# Fitting a nanobody to a HIT domain-containing protein

A phenylalanine projects from a helix in the binding site of our target, a HIT domain-containing protein from *Lactobacillus rodentium*. The site also takes in the strand that begins the chain.

Target sequence: MLIIPKEHYQTWFDIPEETQVQLIQLMNKAKQFLDQQYSPRGYQVFSHVGKIAGQKISHTHFHLVPVY

Starting nanobody: QVQLQESGGGLVQAGGSLRLSCAASGGTDVIGYMAWFRQAPGKAREFAAGINVIDGSTDYEDSVKGRFTISRDNAKNTMYLQMNSLKPEDTAVYYCAAADFYGFGSYTRVSDYDYWGKGTQVTVSS

The two are predicted to dock like this:
């Protein structure tokens, strides 16, 4: 699942800190939903910063990936 | 792979009602937002209604507000569209769509969605 900011930012580090906090709150809500619905054993949480690190889109986002 | 299957389309008289269903299967834990789009003959595919899978918030295109109600059963991974007070202008193929993201704002563009059903025909006669 991708957690997306409202406004366009190139990377996570371009996001204002206040907006970063709001994205973390969205991620926590998504995690609570996934816990209840699917009961995963764990999660990967990451963002790709730069092409060499796997960034494919110039609009930054978080990955919240349930693992079973 | 997420797979979407619509059902519930058909022929109905103006003023009538239909309920559409969209069953999601496969890796459904990636889905953050779901929507109904519709395509009338000779027109582009257009947003009708959407639902945030995480928090249940909804969004509607202006012409269907008050007549259509979108809902979701999380346990069944199934989205519904209750269509009341149907008009001939509602005649279209209705498509279920899903996106693998969760965020702020409205997701009303075809390009916002990653997964699509085959569509179900709704025909409203006068």
């Amino acid at each position: 699942m991708l957690i997306i900011p409202k406004e366009h930012y190139q990377t996570w580090f371009d996001i204002p800190e206040e907006t970063q906090v709001q994205l973390i709150q969205l991620m926590n809500k998504a995690k609570q939903f996934l816990d209840q619905q699917y009961s995963p054993r764990g999660y990967q949480v990451f963002s790709h910063v730069g092409k060499i690190a796997g960034q494919k889109i110039s609009h930054t986002h978080f990955h919240l990936v349930p693992v079973y | 792979q997420v797979q979407l299957q619509e059902s519930g389309g058909g022929l109905v008289q103006a003023g009538g009602s239909l309920r559409l269903s969209c069953a999601a299967s496969g890796g459904t834990d990636v889905i953050g937002y779901m929507a109904w789009f519709r395509q009338a003959p000779g027109k582009a595919r257009e947003f009708a209604a959407g639902i945030n899978v995480i928090d249940g918030s909804t969004d509607y295109e202006d012409s269907v507000k008050g007549r259509f109600t979108i809902s979701r059963d999380n346990a069944k991974n199934t989205m519904y569209l209750q269509m009341n007070s149907l008009k001939p202008e509602d005649t279209a193929v209705y498509y279920c769509a899903a996106a693998d993201f969760y965020g702020f704002g409205s997701y009303t563009r075809v390009s916002d969605y990653d997964y699509w059903g085959k569509g179900t025909q709704v025909t409203v006669s006068s």

Numbering is sequential along each chain, not an antibody scheme. Initially, the binder's CDR1 loop meets target Y38, P66 and Y68, CDR2 covers target F33, and CDR3 pairs with the backbone of target L2 and I4.

All structures and binding effects here come from computation rather than measurement. Each round alters the template, the best design so far, and only an improvement replaces it.

## I54T

What happens when threonine replaces this CDR2 isoleucine?

Predicted affinity falls sharply. I54 rests against target M1, K29, A30 and F33, whereas the variant cannot be placed reliably. Smaller and more polar, threonine probably covers this largely hydrophobic patch poorly.

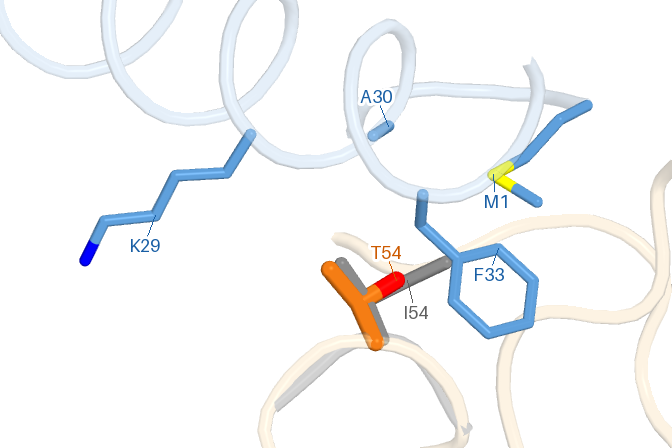
I54T laid onto the template's pose, with the old side chain gray, the new one orange, and target M1, K29, A30 and F33 blue. Here and below, any dashes link polar atoms that lie close in one sampled model; some don't hold up in repeat predictions, and the text doesn't count them.

## T28W+G32Y+V53M+G103F

How do larger side chains across all three loops fare?

They are predicted to diminish binding greatly. In the template, T28 hydrogen-bonds to target Y38, V53 contacts target F33, and both glycines graze the target. The variant has no dependable pose. Crowding is plausible, but no single swap can be blamed.

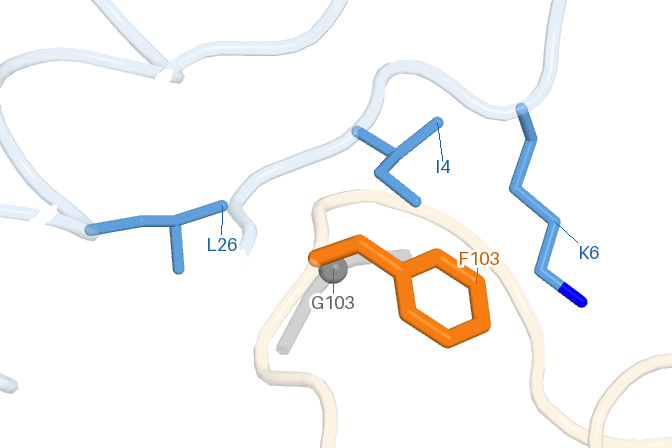
G103F with target I4, K6 and L26.

## F104W

Does a larger ring in CDR3 matter?

Predicted affinity is essentially unchanged, and F104 stays. Tryptophan keeps phenylalanine's contacts with target K6, Q22 and L26 and adds P5 and L23. Touching more residues need not mean fitting better.

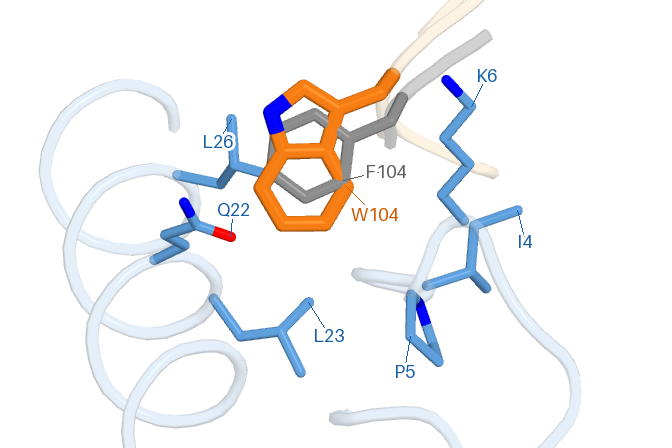
F104W with target P5, K6, Q22, L23 and L26.

## V53D

What does a negative charge do in CDR2?

It is predicted to destabilize the complex severely. Valine lies against target F33, while the aspartate variant finds no convincing placement. A carboxylate is costly to strip of water, and an aromatic face probably offers little in return.

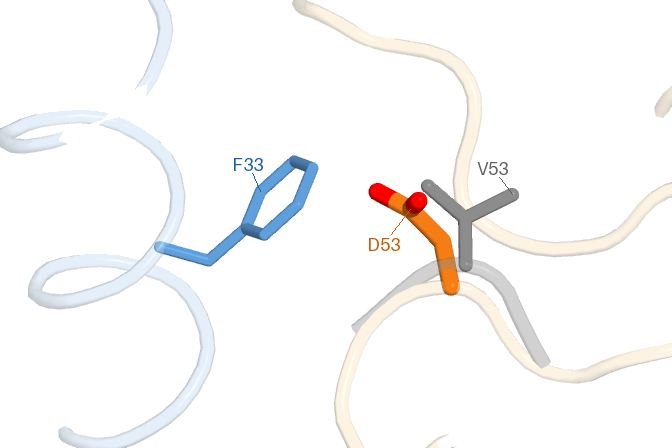
V53D laid onto the template's pose beside target F33.

## V30G+I31V+V53R+F101R

What comes of trimming CDR1 while adding arginines to CDR2 and CDR3?

Predicted affinity rises, and all four swaps enter the template. R53 keeps valine's contact with target F33 and adds a hydrogen bond to Y38. R101, like phenylalanine, contacts target L2 and I4, and positions 30 and 31 still only brush target M1.

Elsewhere, binder N74 shifts its packing from target F33 to Q37, and binder N77 and D100 lose hydrogen bonds. R53's new bond may contribute, but this round cannot apportion credit.

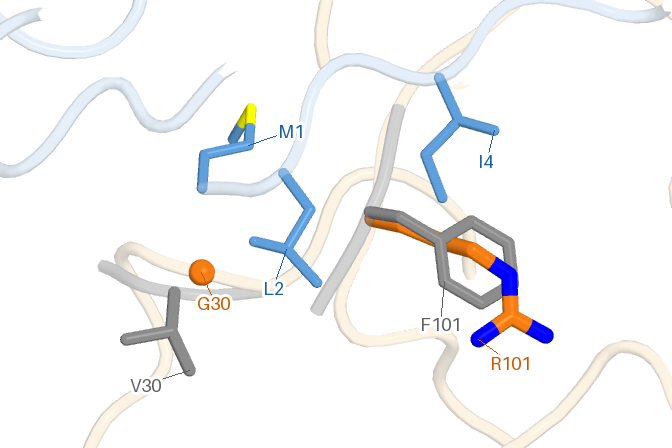
F101R and V30G with target M1, L2 and I4.

## F104L

How does leucine compare with phenylalanine at this CDR3 position?

It is predicted to boost binding and joins the template. L104 retains the ring's current contacts with target K6, Q22, L23 and L26, reaches P5, and forms a backbone hydrogen bond with I4. The smaller side chain may let the loop settle closer.

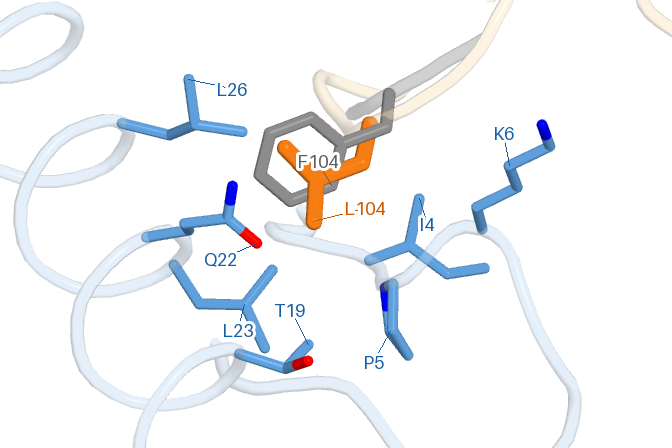
F104L among target I4, P5, K6, Q22, L23 and L26.

## Y102I

What if isoleucine takes the place of this CDR3 tyrosine?

Predicted affinity decreases. Backbone bonds to target L2 and I4 survive, as does packing against M1, I3 and L26, but A30 is out of reach. Binder L104 also loses target P5, K6 and L26, suggesting that the swap disturbs the neighboring loop.

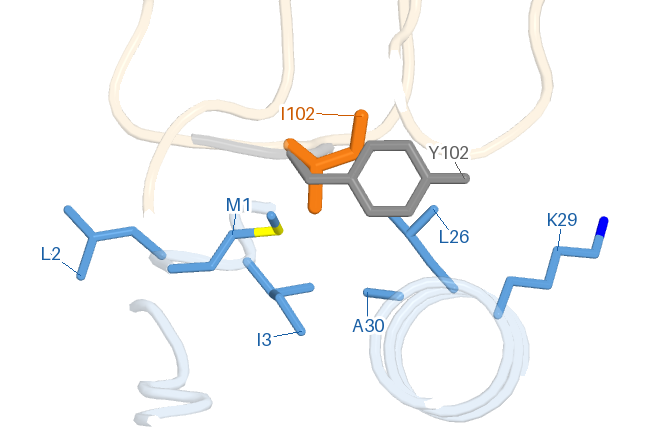
Y102I with target M1, I3, L26 and A30.

## R101F

What does returning this CDR3 position to phenylalanine do?

Predicted affinity increases, so the template takes F101. Arginine by now contacts only target I4. Phenylalanine covers both L2 and I4, and binder Y107 also comes against I4. These aliphatic neighbors probably prefer a nonpolar ring to a charge. A favorable group of swaps can thus contain one worth undoing.

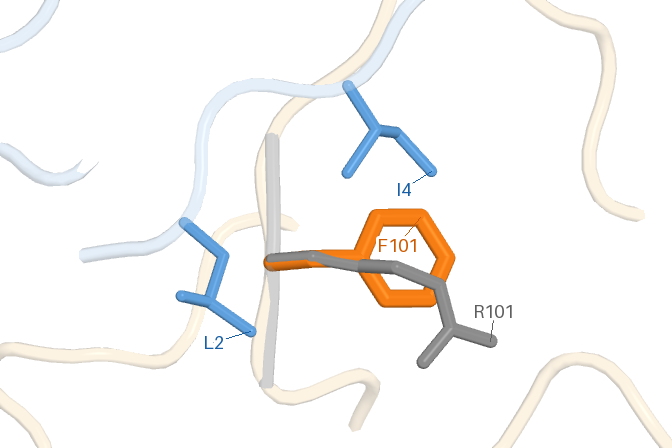
R101F against target L2 and I4.

## V31I

And what does returning this CDR1 position to isoleucine do?

The swap is predicted to be harmless but brings no gain, so V31 remains. Either residue merely skims target M1, leaving an extra carbon little to do.

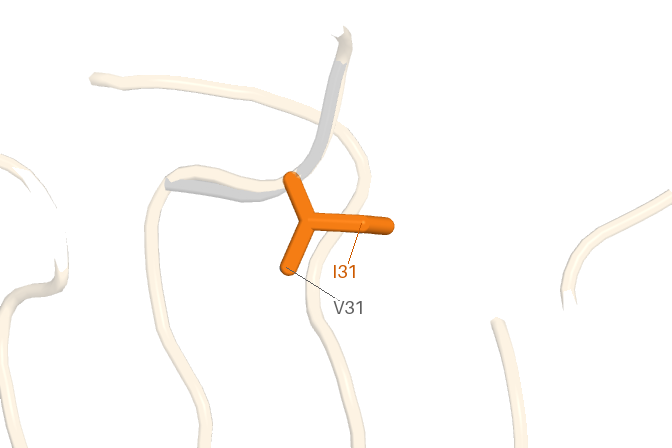
V31I, with no target residue near enough to draw.

## F101I

Is isoleucine interchangeable with this CDR3 phenylalanine?

No, predicted affinity falls steeply. Both contact target L2 and I4, and the variant even regains hydrogen bonds through binder N77 and D100. The contacts do not explain the loss, though a flat ring may fit better than a branched chain.

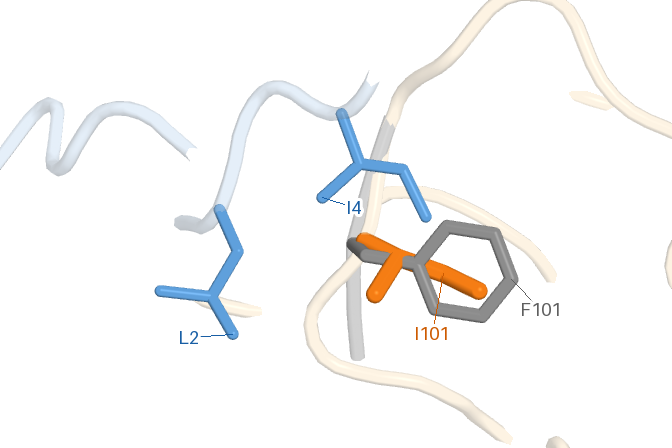
F101I against target L2 and I4.

## G103D

What follows when this CDR3 glycine becomes aspartate?

The swap is predicted to be very harmful. Glycine lightly touches target I4 and L26. Aspartate packs against I4, but binder L104 loses its backbone bond to that residue and its contact with target P5, while binder Y102 leaves target A30. The added side chain seems to displace its neighbors.

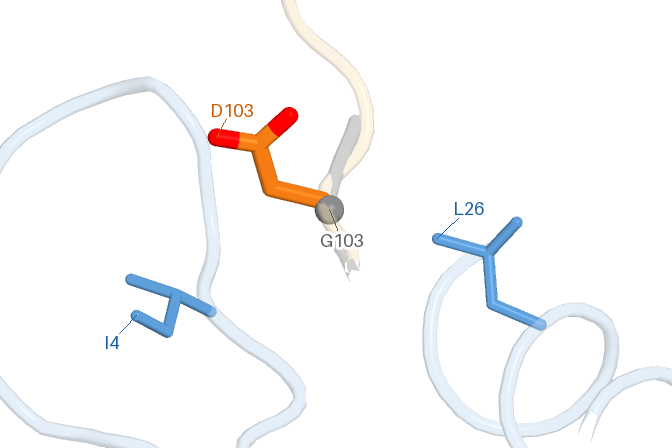
G103D beside target I4 and L26.

## L104R

How does arginine fare in place of this CDR3 leucine?

It is predicted to diminish binding markedly. R104 keeps the backbone bond to target I4 and hydrogen-bonds to Q22, yet gives up packing against P5, K6, L23 and L26. The polar bond apparently cannot repay the lost nonpolar contact.

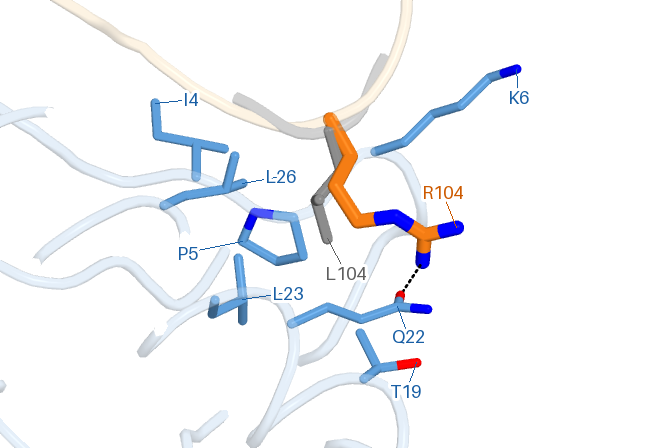
L104R among target I4, P5, K6, Q22, L23 and L26.

## R53F

What if the CDR2 arginine becomes aromatic?

Predicted affinity falls. Arginine lies along target F33 and hydrogen-bonds to Y38, whereas phenylalanine scarcely reaches F33 and cannot make that bond. This single swap supports a role for R53 itself, probably through its combination of reach and a polar tip.

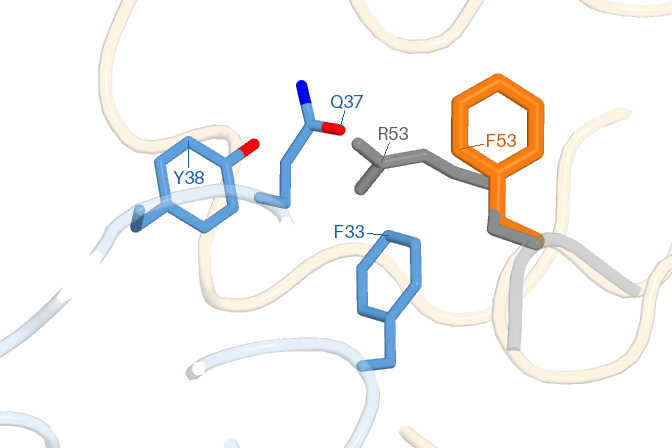
R53F with target F33, Q37 and Y38.

## L104Y

What does tyrosine do at CDR3 position 104?

It is predicted to destabilize the complex greatly. Of leucine's contacts, only target L26 remains, and the backbone bond to I4 disappears. Binder Y107 loses target I4 too. Since tryptophan matches phenylalanine in an earlier template, size alone is an unlikely cause, and the hydroxyl may be poorly accommodated.

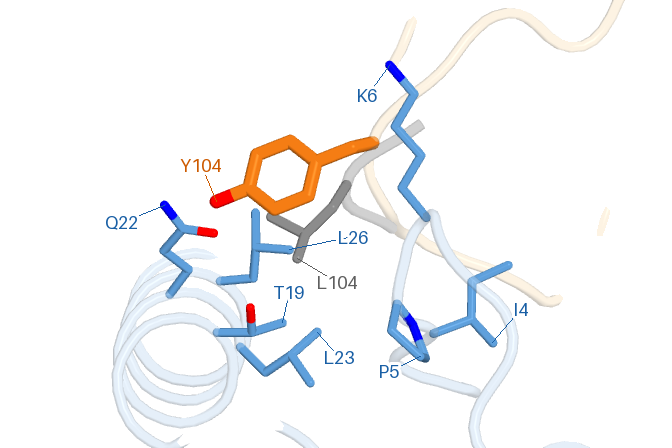
L104Y among target I4, P5, K6, Q22, L23 and L26.

## G103H

How does histidine compare with glycine in CDR3?

Predicted affinity decreases sharply. Like glycine, histidine makes only glancing contacts, while binder L104 loses target P5, K6 and its backbone bond to I4. With two unlike replacements causing similar disruption, glycine's small size or backbone freedom probably matters.

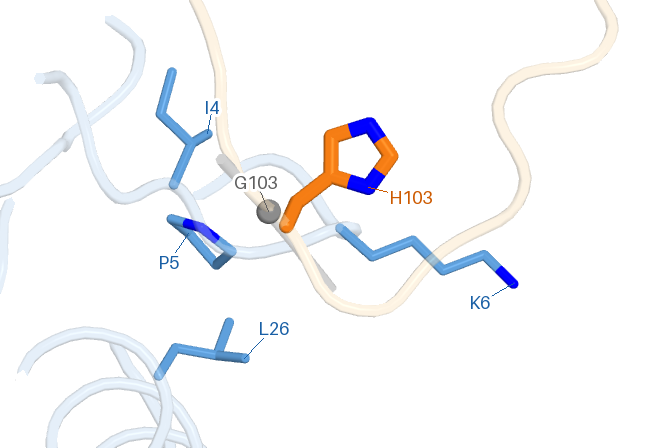
G103H near target I4, P5, K6 and L26.

## G30N+G32P+D100H+F101N

What results from changing CDR1 and CDR3 together?

The combination is predicted to be strongly harmful. Three marginal positions gain contacts: N30 hydrogen-bonds to the backbone of target M1, P32 leans on M1, and H100 meets target L2. However, position 101 loses L2, and binder L104 loses its backbone bond along with target P5 and K6. These losses may outweigh the gains, though no swap is isolated.

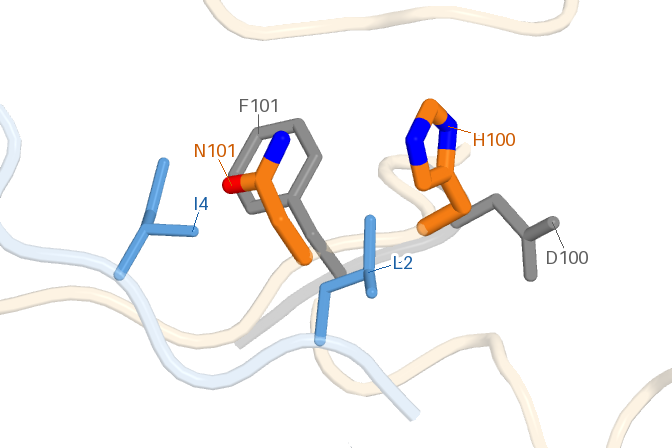
F101N and D100H with target L2 and I4.

## Y102V

What is the effect of valine at CDR3 position 102?

It is predicted to diminish binding. Valine preserves the backbone bonds to target L2 and I4 and touches M1 and L26, but misses I3 and A30. Like isoleucine, it seems too short to span from strand to helix as fully as tyrosine.

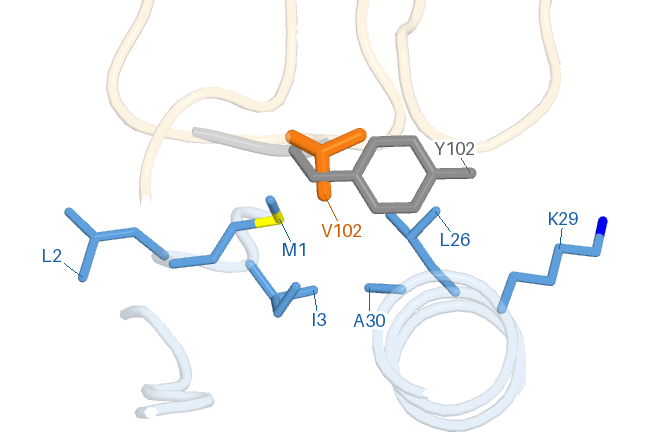
Y102V with target M1, I3, L26 and A30.

## I54R

What happens with arginine at CDR2 position 54?

Predicted affinity falls drastically. Isoleucine nestles among target M1, K29, A30 and F33, but no reliable pose emerges with arginine. As with threonine, polarity probably suits this patch badly, and target K29 may also repel the charge.

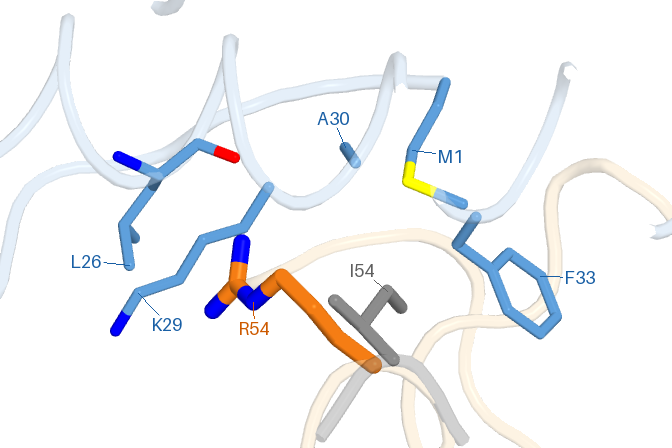
I54R laid onto the template's pose, with target M1, L26, K29, A30 and F33.

## V30G+I31V+V53R+F104L

The best design carries these four swaps and emerges from the R101F round. Its predicted affinity is far above the starting nanobody's, with moderate confidence in the modelled interface.

Final sequence: QVQLQESGGGLVQAGGSLRLSCAASGGTDGVGYMAWFRQAPGKAREFAAGINRIDGSTDYEDSVKGRFTISRDNAKNTMYLQMNSLKPEDTAVYYCAAADFYGLGSYTRVSDYDYWGKGTQVTVSS

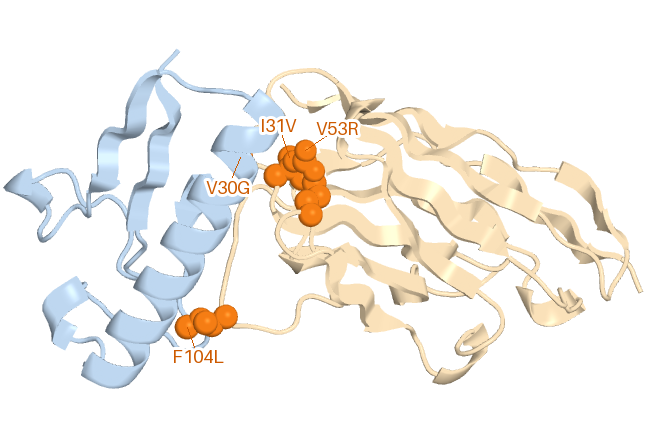
The final complex, with the target pale blue, the binder pale orange, and side chains that differ from the start as orange spheres.

## What this target wants

The predictions favor a CDR3 that pairs with the backbone of target L2 and I4. They prefer an aromatic F101 over those residues, a long Y102 bridging strand and helix, glycine at 103, and a compact, nonpolar L104 between target P5 and the helix.

In CDR2, they favor hydrophobic I54 beside an R53 that reaches both target F33 and Y38. Binder T28, D29 and framework N74 add hydrogen bonds to target Y38, Y68 and Q37, respectively, though none is tested alone.

The predictions argue against polar residues at binder position 54, aspartate or phenylalanine at 53, isoleucine at 101, shorter side chains at 102, added bulk at 103, and arginine or tyrosine at 104. New contacts appear to be worth little when they unseat CDR3.